# Design review: an antibody Fv against a bacterial CHY-type domain-containing protein

The target is a bacterial CHY-type domain-containing protein: MIYGINTDKCGRCVHYHTKNDIAALECRRCQQFFACYQCHDQLRDHKFVPMPVKNTRPIQCGNCGYRLTVDQYQTYQCPQCGHEFNYKCSKHKNIYFEN

The starting Fv has a heavy chain (HC) and a light chain (LC), each numbered sequentially: VH: EVQLVQSGAEVKKPGSSVKVSCKASGGTVRNSFISWVRQAPGQGLEWMGAIIFISGFTNYAQKFQGRVTITADESTSTAYMELSSLRSEDTAVYYCARSNVNSFYFDYWGQGTLVTVSS VL: NFMLTQPHSVSESPGKTVTISCTRSSGNIGVNFVQWYQQRPGSAPTTVIYEDSKRSSGVPDRFSGSIDSSSNSASLTISGLKTEDEADYYCQSFDNEAQAVVFGGGTKLTVL

Structure prediction before any mutation:
């Protein structure tokens, strides 16, 4: 399940809703997937807690549900269904991921 | 089980404003939308906008931007809808409805508030 | 922005099956969930189907919802029609681009 505000089936939300805004991100504290960090912060009483990069699959493709590693996400394309992700979200990597 | 109780019917003159309240009881609405949906006599349902109690985030239908203001008071579990610059075509029953923030389906509806705009 | 188009009215006899269509004018209907609401005269709407095909609590299993991607439409089907089913029915979806709820125009169901 992808949590967010005004989400469609692919996890596009009120903050990011272009065609390719379909990557959902896991908050480490919640252990739940959110459409974006802003959705998380409006729906929870804490700030988004980044997931560790190693040995995790902290991204979910909103088109097909495939869980990606951070390395797989760097291509901005789902390896299972081929749908693109919004590459401009790379500027938020320090919000979503930690070493 | 959540109940939504709205304020009573109002009669307004053109050019004035109306403010309708929607009080939630029997549960929490912190992480929910309260939407406002109106229905003119003999017409269909028309979504006006929504608010989330916990953040105060609002979302308005483009048709009503600039005329509608939706507010919420989490301490009283009450949402408000104010519609300004009223015209005769604003005569309608105004409903509040609760939804979760994800799938935007309305699981509880208020009883409705008739607003009559007449000269 | 898209519209949801419903037939203005449908009628059918008790015990029969009726299907109410809800056609999305542009974009893919399968992108967002479709809900169905029942409204009896003088009453607030109530939810009968949510998330395409799930029944709300207390709704009989003779009510069902479906999505047809080829016709870009949703359908509400009521089998074993009863006189108490006489009501207005609205489909509803969400326009992600406009960030707005969209209702269909409504269908008056008459049970003869």

Every structure and effect on binding described here comes from computation, not experiment.

## Trial 1: HC p.Val101Thr and p.Asn102Thr

It seems that HC p.Val101Thr and p.Asn102Thr, placed in the starting design, are favorable to predicted binding. In CDR-H3, Thr101 keeps valine's backbone hydrogen bond with target Asn6 and its contact with Leu43, and adds a hydrogen bond to the Gly4 backbone. HC Thr102 still lies against target Met1 and Tyr3 but loses asparagine's bond to the Ile2 backbone. Some packing on target Asn6 and His17 also goes.

Threonine offers a hydroxyl within valine's shape, which plausibly suits exposed backbone, though neither mutation is tested alone. The pair becomes the baseline.

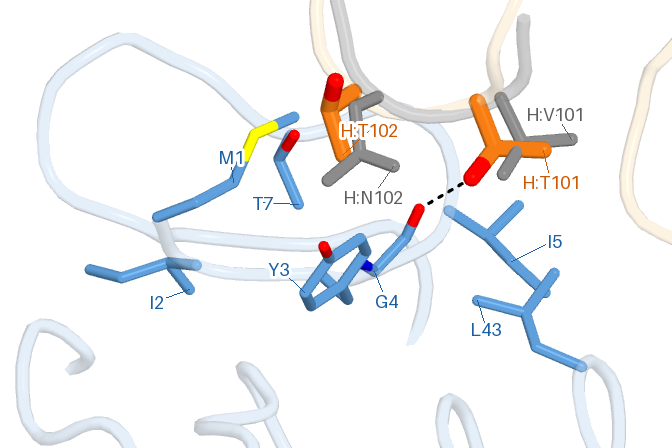
HC p.Val101Thr and p.Asn102Thr, with old side chains gray, new ones orange, and target residues including Met1, Tyr3, Gly4 and Leu43 blue. Only one of the repeated predictions is pictured each time, with dashes for its possible hydrogen bonds; some don't hold up in repeat predictions, and the text doesn't count them.

## Trial 2: HC p.Phe57Leu and LC p.Phe33Ser

What HC p.Phe57Leu and LC p.Phe33Ser do to predicted binding is weaken it greatly. In the baseline, HC Phe57 in CDR-H2 rests on target Ile5 and Gln42, and LC Phe33 in CDR-L1 on target Lys9. The variant cannot be placed reliably, so lost aromatic packing is only a possible cause. The baseline stands.

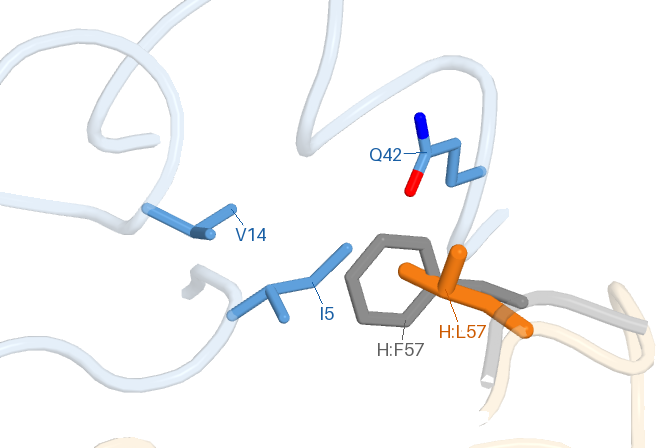
HC p.Phe57Leu with target Ile5, Val14 and Gln42.

## Trial 3: HC p.Phe33Ser, LC p.Gly30Glu and p.Val31Asp

HC p.Phe33Ser with LC p.Gly30Glu and p.Val31Asp: predicted binding is down against the baseline. HC Phe33 normally covers target Ile5. LC Gly30 and Val31 bond to target Lys9 through their backbones, and the valine also touches target Asp8. New carboxylates might repel Asp8, but there is no dependable pose to confirm it. All three are dropped.

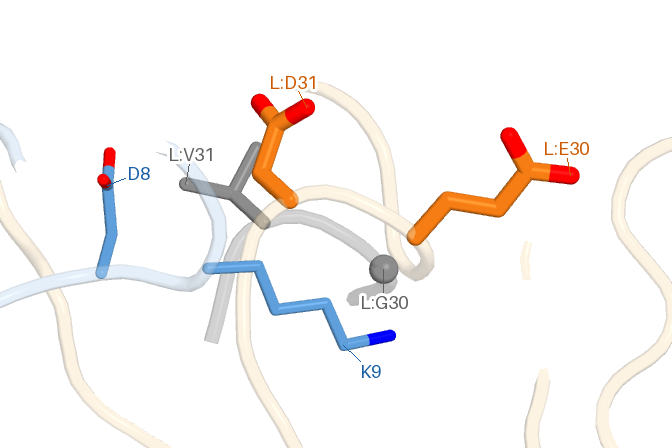
LC p.Gly30Glu and p.Val31Asp with target Asp8 and Lys9.

## Trial 4: HC p.Thr101Phe and LC p.Gln99Ile

It seems that HC p.Thr101Phe and LC p.Gln99Ile are highly unfavorable to modelled binding. Both remove polar side chains at hydrogen-bonding positions: HC Thr101 bonds to target Gly4, and LC Gln99 in CDR-L3 to target Asn6. The ring may also be too bulky, although the variant's placement is uncertain. Neither is kept.

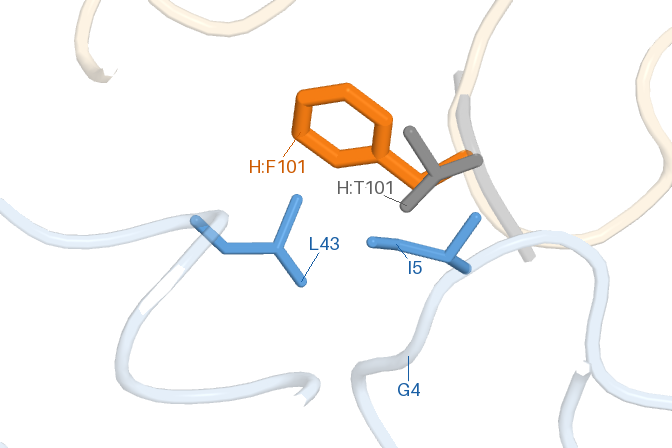
HC p.Thr101Phe with target Gly4, Ile5 and Leu43.

## Trial 5: HC p.Ile54Leu and p.Phe104Gln, LC p.Phe33Tyr

What HC p.Ile54Leu, HC p.Phe104Gln and LC p.Phe33Tyr do to computed binding is strengthen it. HC Phe104 only grazes target Asn6, whereas glutamine packs against it and bonds to the Thr7 backbone. HC Leu54 retains target Leu43 and Arg44 but leaves Asp45, and LC Tyr33 keeps a ring on target Lys9.

The added hydrogen bond is a plausible contributor, but its share is unknown. All three join the baseline.

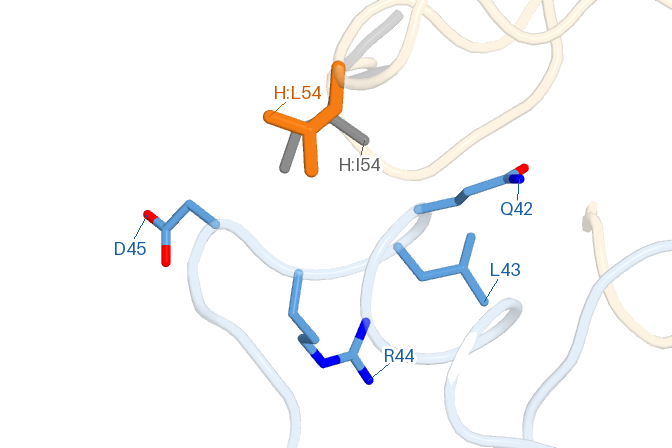
HC p.Ile54Leu with target Gln42 through Asp45.

## Trial 6: HC p.Leu54Asp and p.Asn59Ser, LC p.Asp52Gln

HC p.Leu54Asp and p.Asn59Ser with LC p.Asp52Gln: predicted binding is sharply down. The set puts a charge where HC Leu54 meets target Leu43 and Arg44, and removes the CDR-L2 carboxylate that forms a salt bridge with target Lys9. HC Asn59 has only marginal contact with target Asn6. Either charge change could be costly, but no trustworthy pose emerges. The baseline is unchanged.

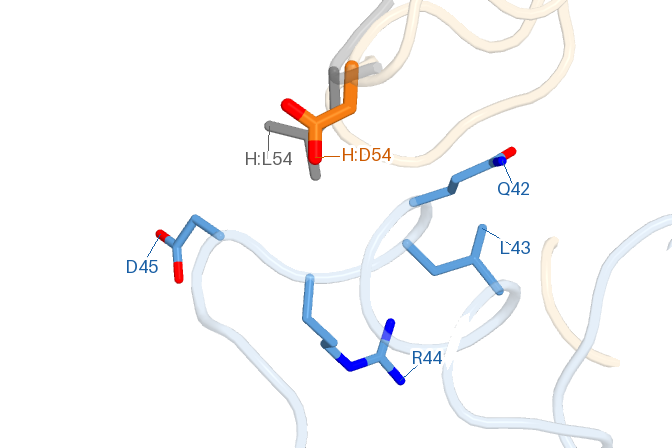
HC p.Leu54Asp, laid onto the earlier design's pose, with target Gln42 through Asp45.

## Trial 7: HC p.Ser32Tyr, p.Gly56Asp and p.Ser103Thr

It seems that HC p.Ser32Tyr, p.Gly56Asp and p.Ser103Thr, placed in the baseline, favor predicted binding. These positions, one in each HC CDR, make no stable contact with the target before or after, so contacts do not explain the gain. All three are carried forward.

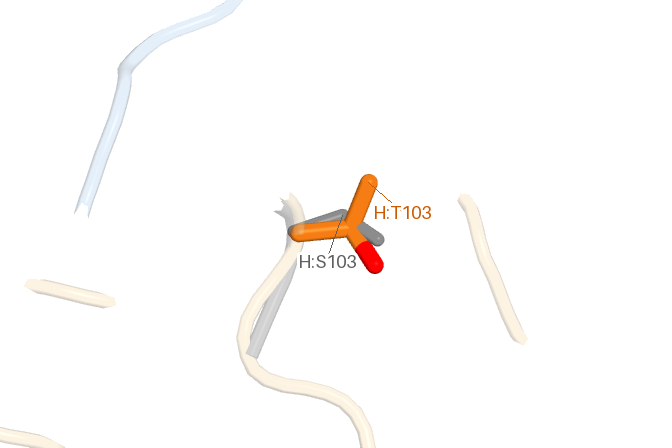
HC p.Ser103Thr, with no target residue close enough to draw.

## Trial 8: LC p.Tyr33Thr and p.Asp52Glu

What LC p.Tyr33Thr and p.Asp52Glu do to modelled binding is weaken it severely. Glutamate preserves the salt bridge with target Lys9, but threonine scarcely reaches the lysine that tyrosine packs against. Elsewhere, LC Asn96 gains a bond to target Asn6 and HC Ser55 loses one to target Gln42. Charge pairing alone appears insufficient: the ring, the shorter acid or both may matter. The pair is discarded.

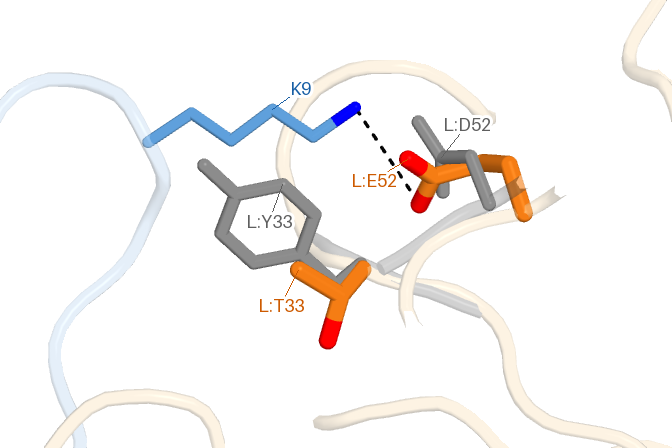
LC p.Tyr33Thr and p.Asp52Glu with target Lys9.

## Trial 9: HC p.Phe57Thr, LC p.Asn32Tyr and p.Asp52Gln

HC p.Phe57Thr with LC p.Asn32Tyr and p.Asp52Gln: computed binding is far below the baseline. HC position 57 trades packing on target Ile5, Val14 and Gln42 for a hydrogen bond to Gln42. LC Gln52 touches target Lys9 without a salt bridge. LC Tyr32 extends its contact from target Asp8 to Thr7, while HC Gln104 loses its bond to that threonine. The lost hydrophobic cover and charge pairing probably outweigh the additions. None is retained.

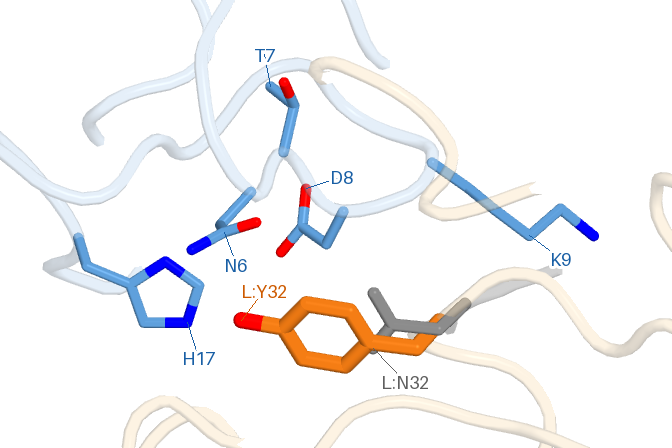
LC p.Asn32Tyr with target Asn6 through Lys9 and His17.

## Trial 10: LC p.Tyr33Trp and p.Asp52Met

It seems that LC p.Tyr33Trp and p.Asp52Met are unfavorable to predicted binding. Tryptophan reaches target Asp8 as well as Lys9, while methionine replaces the Lys9 salt bridge with packing. LC Gly30 and Asn32 lose their contacts with target Lys9 and Asp8, respectively. Gains elsewhere, including a bond from LC Asn96 to target Asp8, apparently do not compensate. The baseline stays.

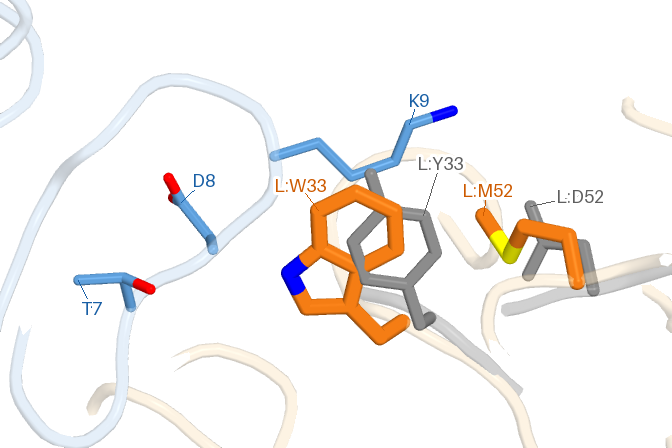
LC p.Tyr33Trp and p.Asp52Met with target Thr7, Asp8 and Lys9.

## Trial 11: HC p.Asn31Gln and p.Asn59Gly

What HC p.Asn31Gln and p.Asn59Gly do to predicted binding is leave it about as is. HC Gln31 skims target Leu43 and Arg44 just as asparagine does, and HC Gly59 gives up only a faint contact with target Asn6. HC Thr101 picks up target Ile5 without evident net benefit. The pair is not adopted.

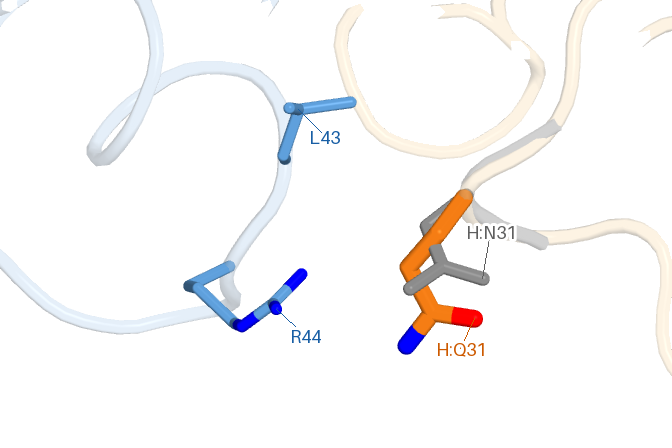
HC p.Asn31Gln with target Leu43 and Arg44.

## Trial 12: HC p.Phe53Met and p.Tyr105Leu

HC p.Phe53Met and p.Tyr105Leu: modelled binding is up against the baseline. Neither position touches the target consistently, before or after. Nearby, HC Thr101 gains packing on target Ile5, while HC Phe57 leaves target Gln42 and HC Thr102 loses a backbone-to-backbone bond with target Thr7. The loops may settle differently, but these mixed shifts give no clear explanation. Both mutations enter the baseline.

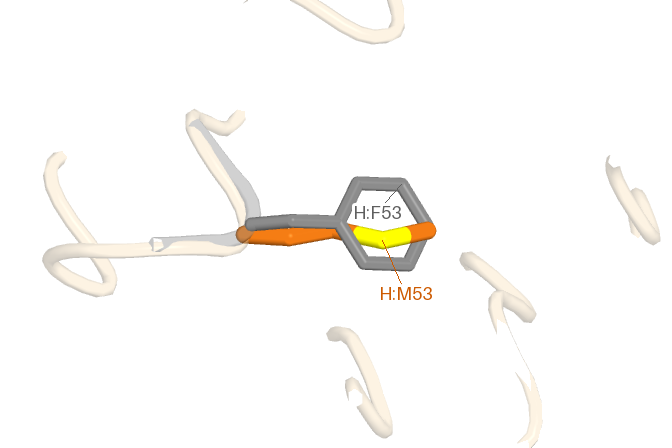
HC p.Phe53Met, with no target residue near enough to show.

## Trial 13: LC p.Asp52Tyr and p.Phe94His

It seems that LC p.Asp52Tyr and p.Phe94His are strongly unfavorable to computed binding. Histidine keeps phenylalanine's contact with target Asn6, but tyrosine leans on target Lys9 without pairing its charge. As in trial 10, the LC Gly30 and Asn32 contacts disappear and LC Asn96 bonds to target Asp8. This suggests that substitutions at LC 52 can disturb CDR-L1, though histidine may contribute to the loss. Both are dropped.

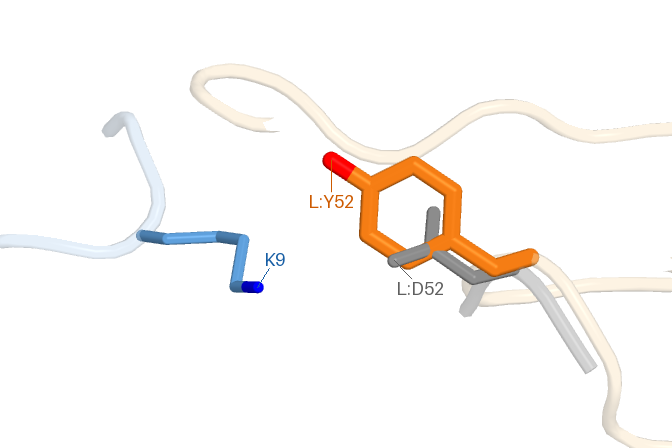
LC p.Asp52Tyr with target Lys9.

## Trial 14: HC p.Leu54Tyr and p.Thr102Tyr, LC p.Tyr33Trp

What HC p.Leu54Tyr, HC p.Thr102Tyr and LC p.Tyr33Trp do to predicted binding is weaken it greatly. HC Tyr102 stays on target Met1 and Tyr3 but lacks threonine's hydrogen bonding to the Gly4 backbone. HC Tyr54 exchanges packing on target Leu43 and Arg44 for Gln42 contact and bonds to the Gln42 and Leu43 backbones, while HC Ser55 loses its bond there. LC Trp33 still meets target Lys9. The HC changes look the likelier cause, but none is isolated. The baseline holds.

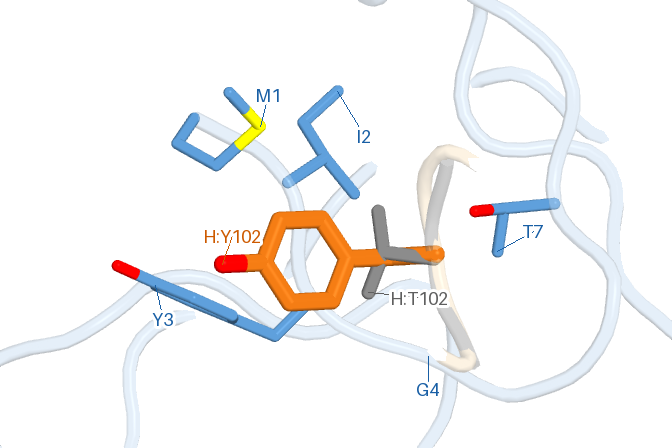
HC p.Thr102Tyr with target Met1 through Gly4 and Thr7.

## Trial 15: HC p.Asn31Trp and p.Thr102Leu

HC p.Asn31Trp and p.Thr102Leu: predicted binding is steeply down. Tryptophan keeps asparagine's contact with target Leu43, while leucine touches target Gly4 without threonine's hydrogen bonds. HC Arg30 loses its salt bridge with target Asp45, and HC Thr101 its packing on target Ile5 and Leu43. Lost Gly4 bonding is again a suspect, although tryptophan may also displace its neighbors. Neither is kept.

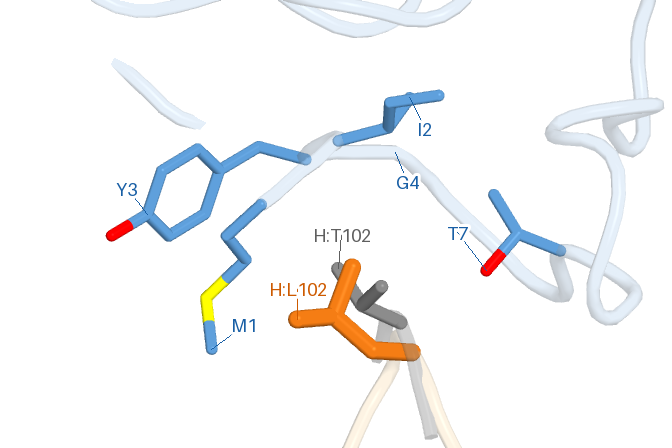
HC p.Thr102Leu with target Met1 through Gly4 and Thr7.

## The final design

The best design comes from trial 12 and also carries the mutations of trials 1, 5 and 7: VH: EVQLVQSGAEVKKPGSSVKVSCKASGGTVRNYFISWVRQAPGQGLEWMGAIIMLSDFTNYAQKFQGRVTITADESTSTAYMELSSLRSEDTAVYYCARSNTTTQLFDYWGQGTLVTVSS VL: NFMLTQPHSVSESPGKTVTISCTRSSGNIGVNYVQWYQQRPGSAPTTVIYEDSKRSSGVPDRFSGSIDSSSNSASLTISGLKTEDEADYYCQSFDNEAQAVVFGGGTKLTVL

Its predicted binding is far better than the starting design's, and its interface is modelled with confidence.

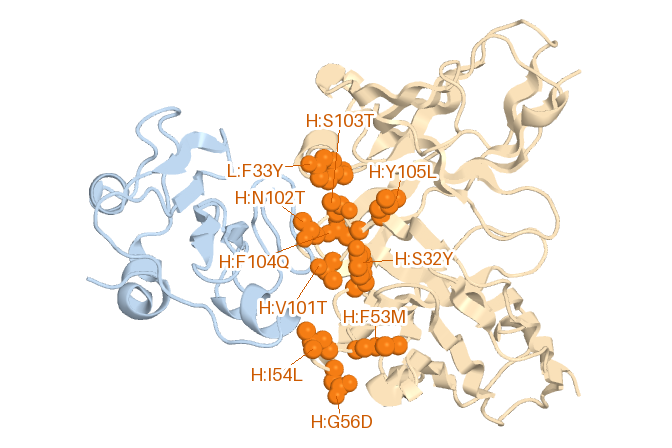
The final complex, with the target pale blue, the binder pale orange and side chains that differ from the start as orange spheres.

## What this target wants from a binder

The predictions favor polar CDR-H3 side chains that bond to the target's N-terminal backbone: compact threonines at HC 101 and 102 for Gly4, and glutamine at HC 104 for Thr7. At target Lys9, they favor LC Asp52 with an aromatic ring such as LC Tyr33, supported by backbone bonds from LC Gly30 and Val31. LC Phe94 and Gln99 hold target Asn6.

Hydrophobic side chains cover the nonpolar surfaces, with HC Phe33, Ile52 and Phe57 around target Ile5, and HC Leu54 on target Leu43. HC Ser55 and Arg30 add polar links to target Gln42 and Asp45.

The predictions disfavor designs that replace LC Asp52, put bulky residues at HC 101 or 102, remove the rings at HC 57 or LC 33, or add acids at HC 54 or LC 30 and 31. Every trial combines mutations, so each single-position preference remains an inference.